Q: The target is the N-terminal domain-containing protein GspE of a type II secretion system, from Planctomycetales: MYFGMHLVRQGLLTTDDFFALLEQQVASRPPMGALAIETGKLTMKQVFEVLEAQCEETSQMFGEAAVRLGFLSEQDLAVLIYEQARRAMSMTELLVLNGHAEPETAEHWLQQYRDHQGRVTQMTTKSVAEDAASAAVS

The starting design is a 73-residue minibinder: QKKRERLKRLFKRFQREMRLLRRIIKFLKKQSGKKGSGDNPELREMLRELGKLFSEFEEDLYFILLELAKEKQ

Predicted structure:
């Protein structure tokens, strides 16, 4: 059971609103380069070099490029990803920020979701949906 | 049309995020299994939180895929 899908099924969000919130959640994460400078793991010069390398290899994420160039260890990258994740906005915070709910209401919805979750064989359904959607995206 | 392009953009973004996260989780699991690493509460906390993040991304990707299938039909 998915919290966002739960809210859509309850009629509390549209699918368009959910995907807009999801885009905002991704955007709320501090940029990896800025976080690396803040924590002293990269210099500004190193960040620019990683960005240049990233432009040349567009499929590669910033952290992957930084490890490839030897500026970060895998351990450094793991710590940075962990820290980046801790700073992201939650779905409940985003619901409140965008006027979809008051804080108390968003927390109530989250509690309802937690009470409802966890008995359906979601892995099997995801497998079938992934195959179909992969064909649609190709 | 415009919704389909947004969904494709999100799908590609989440695929890249999950690929990197899988790499890092694999690395951290390898570190936790090393002889002599002992009890490392920081490492255990990172594995727990990143594992939770990975599951959350899977849920989001699943929903994206379902909506993409609807848009195709």

Where do they meet?

A: The binder's two helices cover a largely helical target surface, with hydrophobic patches around F19 and L22 and around I81 and Y82, and charges such as E23 and R29 nearby. All structures and outcomes here are computed, with no experimental measurements behind them. Each step makes replacements in the template, the best binder so far.

Q: The first step combines F14L, E17N and K72R. F14 packs on target L22 and V26, E17 forms a salt bridge with target R29 and touches M61, and K72 has no steady contact. Is the variant a stronger partner?

A: No, a far weaker one is predicted. L14 only grazes target V26, N17 grazes R29 and M61, and R72 stays free. Losing the salt bridge may matter, but the replacements cannot be separated here.

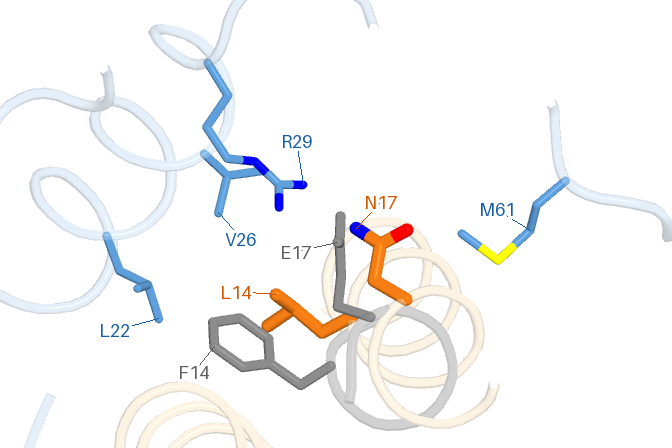
E17N and F14L beside target L22, V26, R29 and M61, with old side chains gray, new ones orange and target residues blue. Dashes in these pictures mark polar contacts in a single prediction; a bond that most other predictions lack is treated as absent in the text.

Q: Binder L10 rests on target F19, L22 and E23. True or false: L10R boosts affinity.

A: False; predicted affinity drops sharply. R10 pairs with E23 but gives up the hydrophobic packing. The pose shifts, and binder R13 and F14 lose target V26 and L22, respectively. A salt bridge seems a poor substitute for leucine's fit.

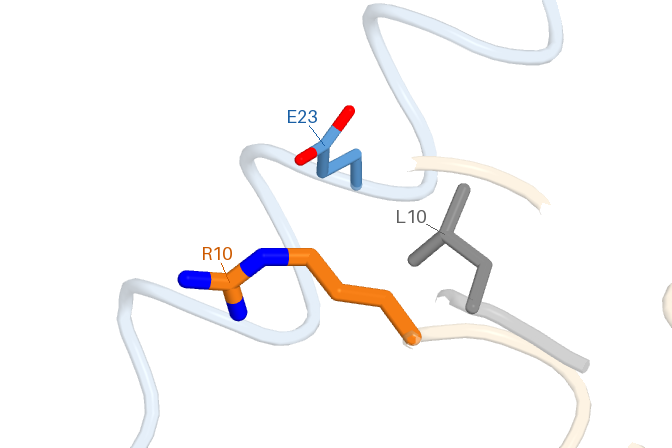
L10R with target E23, the old binder laid onto the new pose.

Q: Binder L50 packs against target I81 and Y82. Does L50Y weaken or strengthen the association?

A: It is predicted to weaken it greatly, and no reliable pose emerges. Tyrosine's larger ring and polar hydroxyl probably fit this spot badly.

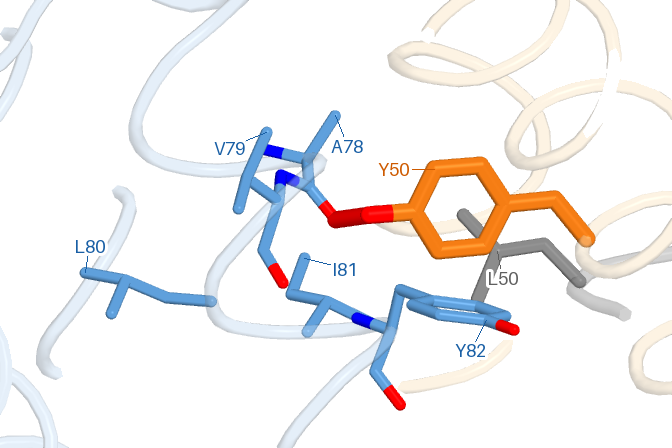
L50Y near target A78, V79, L80, I81 and Y82.

Q: Binder E42, in the second helix, has no steady contact. With E42F, is the complex more or less stable?

A: More stable, by prediction, and this becomes the template. F42 packs on target V79 and Y82, while binder E45 gains a hydrogen bond to Y82. The ring likely covers hydrophobic surface that glutamate left unused.

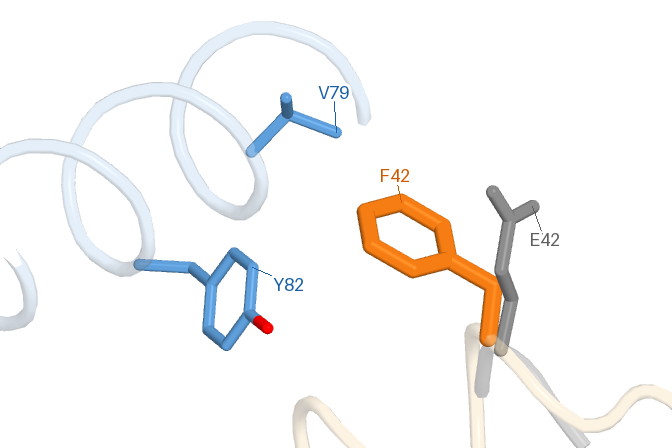
E42F with target V79 and Y82, the old binder laid onto the new pose.

Q: Next come K3H, L20K and S32N. K3 pairs with target D16, L20 packs on M61, E64 and I81, and S32 brushes A135 and A136. What happens to complex formation?

A: It is predicted to be strongly disfavoured, with no dependable pose. Placing lysine's charge against target M61 and I81 is a plausible cause, though it is not isolated.

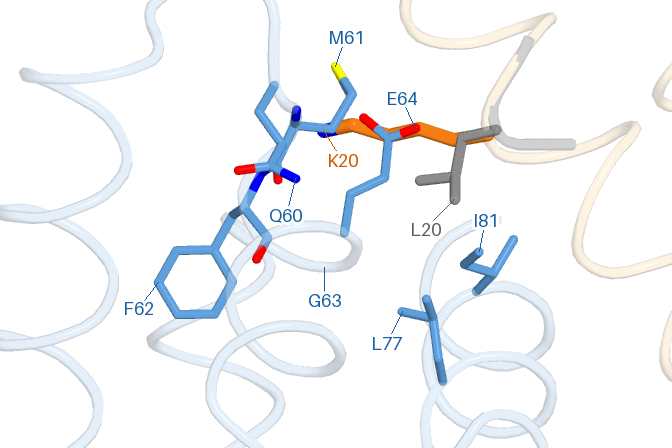
L20K near target M61, E64, L77 and I81, the variant laid onto the earlier pose.

Q: Does S32L alone, at that lightly touching serine, reinforce the interaction?

A: No, it is predicted to stay as is, and the template stands. L32 finds no steady partner, suggesting this position contributes little.

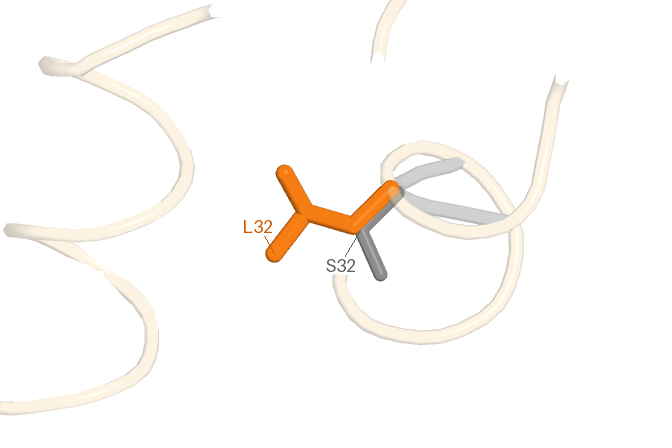
S32L, the old binder laid onto the new pose, with no target residue close enough to draw.

Q: Binder F63 lies on target M5, V8 and F18. Does F63L make a stronger partner?

A: No, an equivalent one is predicted, so F63 stays. The pose shifts, and L63 packs on target M5, F18 and F19. A smaller hydrophobic side chain apparently suffices.

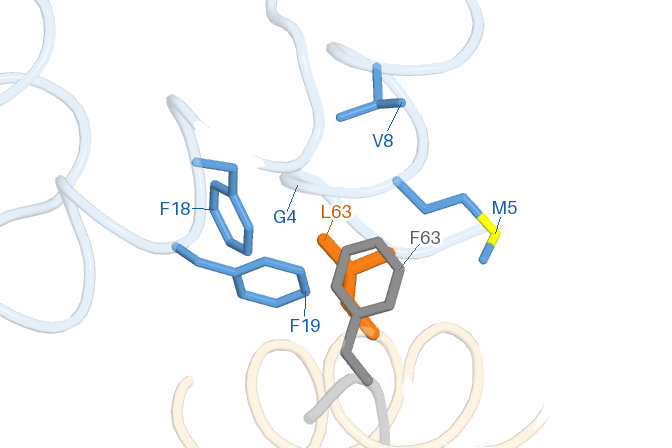
F63L among target G4, M5, V8, F18 and F19.

Q: Binder L21 only skims target I81. True or false: L21F raises affinity.

A: False; predicted affinity falls. F21 does pack on I81, and binder E56 gains a backbone hydrogen bond with target M1, so the contacts leave the loss unexplained.

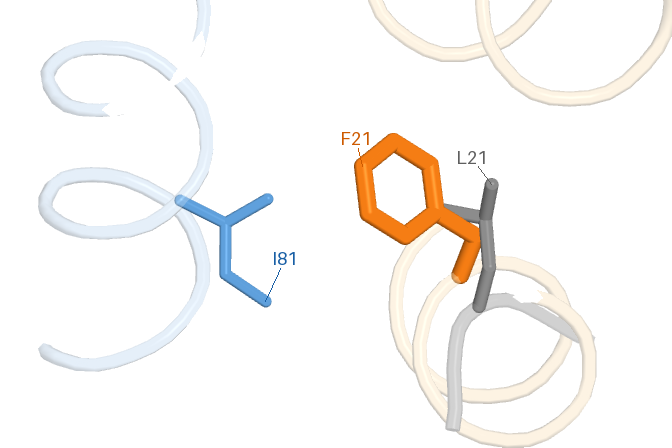
L21F beside target I81.

Q: Binder E59 touches target M1, Y2 and M5 and hydrogen-bonds to the Y2 backbone. Does E59R weaken or strengthen the association?

A: Neither, in the prediction, and it is not kept. R59 still packs on Y2 and M5 without the hydrogen bond, so charge seems secondary here.

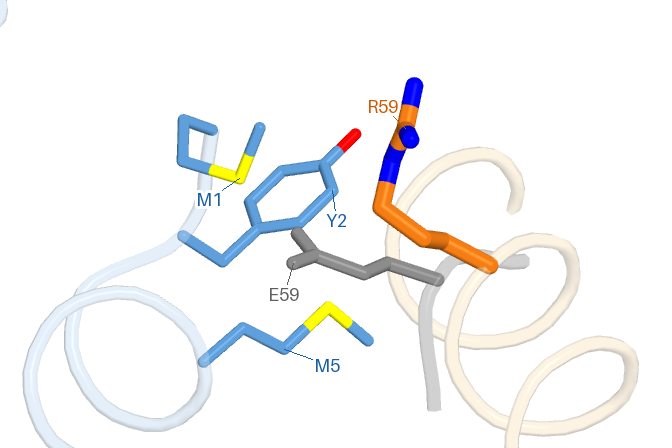
E59R with target M1, Y2 and M5.

Q: Now F14W, I24N and L28V. F14 contacts target L22 and V26, I24 contacts L77, A78 and I81, and L28 contacts A78. Is the complex more or less stable?

A: Much less stable, as modelled, and the pose shifts. W14 keeps its partners and V28 touches target L77 and A78, but N24 trades those residues for M61, retaining I81. Polar asparagine on a hydrophobic patch may be responsible, though the other replacements could contribute.

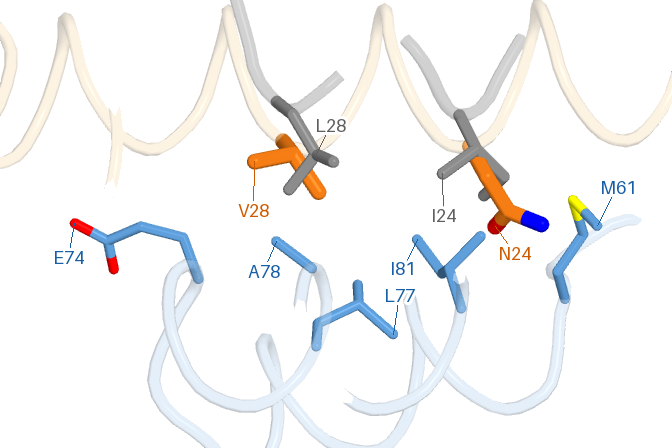
I24N and L28V with target M61, E74, L77, A78 and I81, the old binder laid onto the new pose.

Q: E17K replaces the glutamate that pairs with target R29 and touches M61. What is the effect on complex formation?

A: It is predicted to be heavily disfavoured. K17 puts a positive charge beside R29, the pose shifts, and binder F42 and E45 lose packing and a hydrogen bond, respectively, with target Y82. Swapping attraction for repulsion is the likely cause.

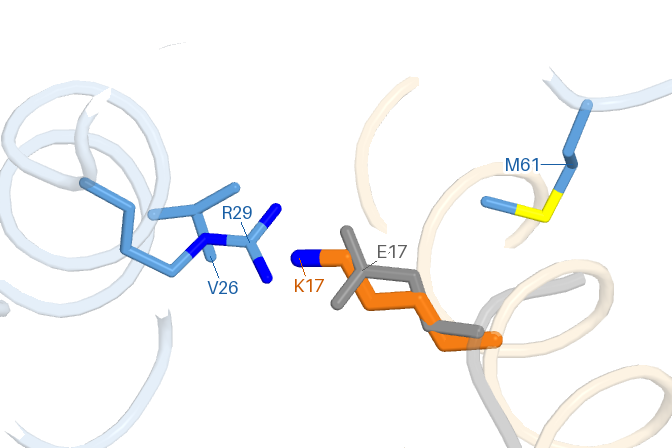
E17K near target V26, R29 and M61.

Q: Take E17A, E45L and E59R together. E17 pairs with target R29, E45 packs on and hydrogen-bonds to Y82, and E59 sits on M1, Y2 and M5. Is the interaction reinforced?

A: No, it is predicted to be severely undermined, with no trustworthy pose. E59R alone is neutral, which points toward the other two. Every variant lacking E17 fares badly, consistent with a need for its salt bridge.

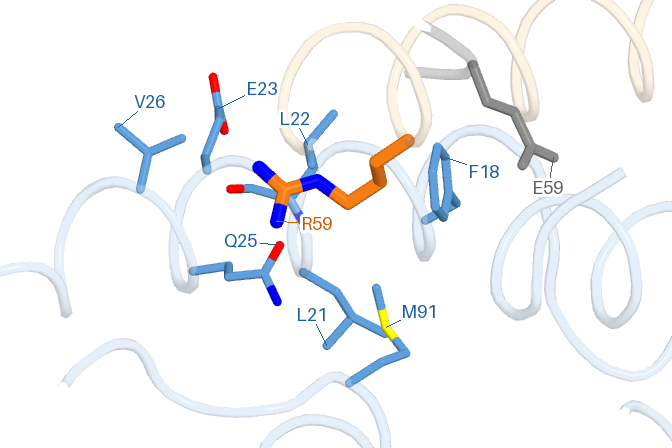
E59R near target F18, L22, E23 and V26, the variant laid onto the earlier pose.

Q: Consider L7D, E45V and F63W. L7 packs on target F19, E45 bonds to Y82, and F63 covers M5, V8 and F18. Is this a stronger partner?

A: No, a weaker one is predicted. D7 still meets target F19, V45 loses contact, W63 packs on M5 and F19, and binder F42 leaves target Y82. Both a charge against F19 and the looser hold on Y82 could contribute.

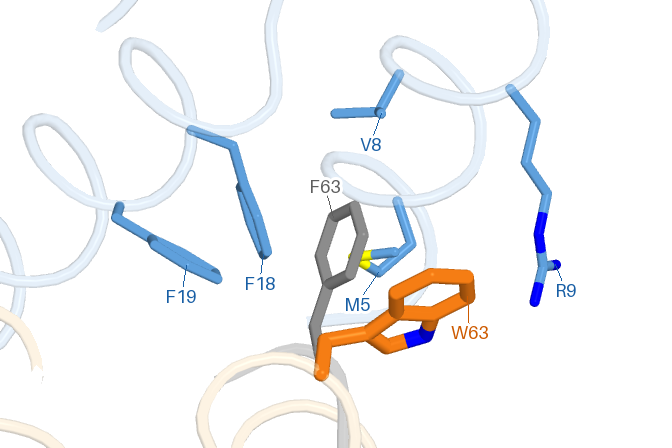
F63W among target M5, V8, R9, F18 and F19.

Q: F14 packs on target L22 and V26, while binder K52 and L65 have no steady contacts. True or false: F14L, K52L and L65K together boost affinity.

A: True, predicted affinity rises, giving a new template. L14 only brushes its partners, L52 packs on target Y2, and K65 stays free. No single replacement can claim the gain, but tolerance of F14L here casts more suspicion on E17N in the first step.

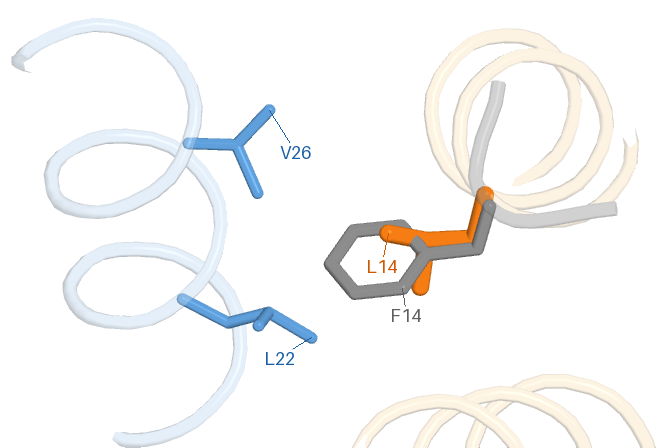
F14L with target L22 and V26.

Q: Binder K30 makes no steady contact. Does K30R weaken or strengthen the association?

A: Neither is predicted, so K30 stays. Arginine keeps the charge and likewise finds no partner.

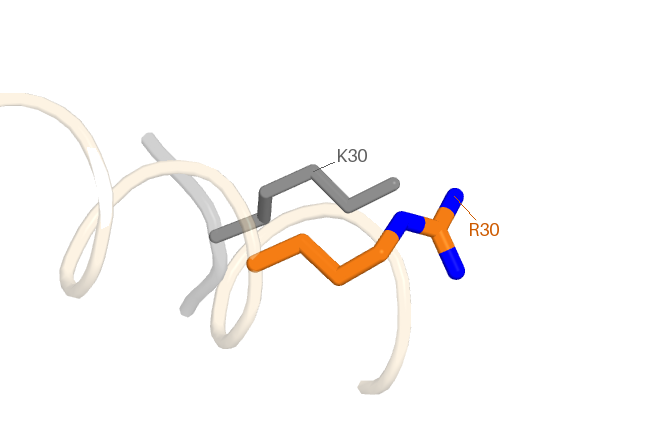
K30R, with no target residue close enough to draw.

Q: Binder L52 now packs on target Y2. With L52E, is the complex more or less stable?

A: About equally stable, as computed, and L52 is retained. E52 loses the contact, suggesting that this packing does not by itself explain the earlier gain.

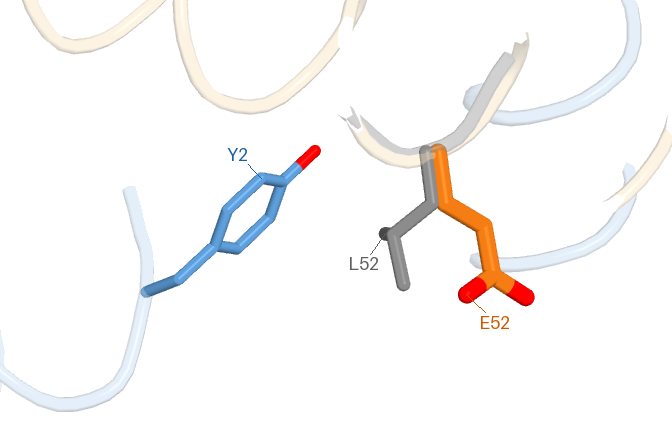
L52E beside target Y2.

Q: Binder G38 lies in the loop between the helices, without steady contact. How does G38P affect complex formation?

A: It is predicted to leave it unaffected, and is not adopted. P38 makes no steady contact either, and the loop seems to tolerate proline's stiffness.

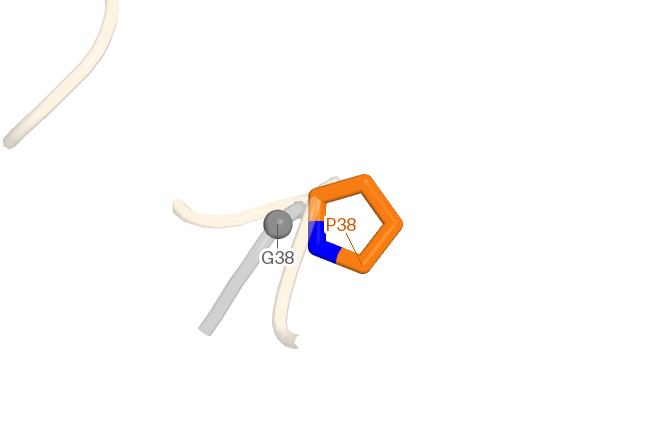
G38P, with no target residue close enough to draw.

Q: Which design is best overall?

A: The one carrying F14L, E42F, K52L and L65K, predicted to bind better than the start, with a confidently modelled interface: QKKRERLKRLFKRLQREMRLLRRIIKFLKKQSGKKGSGDNPFLREMLRELGLLFSEFEEDLYFIKLELAKEKQ

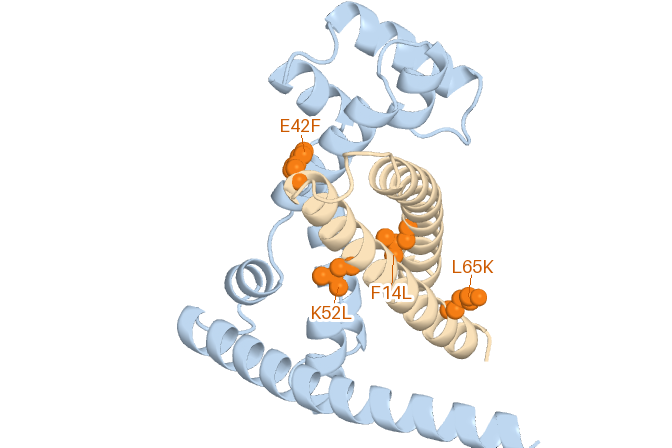
The final complex, target pale blue and binder pale orange, with side chains that differ from the start as orange spheres.

Q: What does this target want from a binder?

A: The predictions favour leucine at binder position 10, against target L22, and at 50, against I81, along with glutamate at 17 facing R29. Phenylalanine at 42, covering target V79 and Y82, is the only replacement that helps on its own. Hydrophobic side chains at 7, 20 and 24, and E45 bonding to target Y82, also look worth keeping, though that evidence comes from combined replacements.

Binder position 63 accepts phenylalanine or leucine, 59 takes either charge, and 30, 32, 38 and 52 tolerate their single replacements. The predictions argue against arginine at 10, a positive charge facing target R29, and enlarging the leucines at 21 or 50 into aromatics.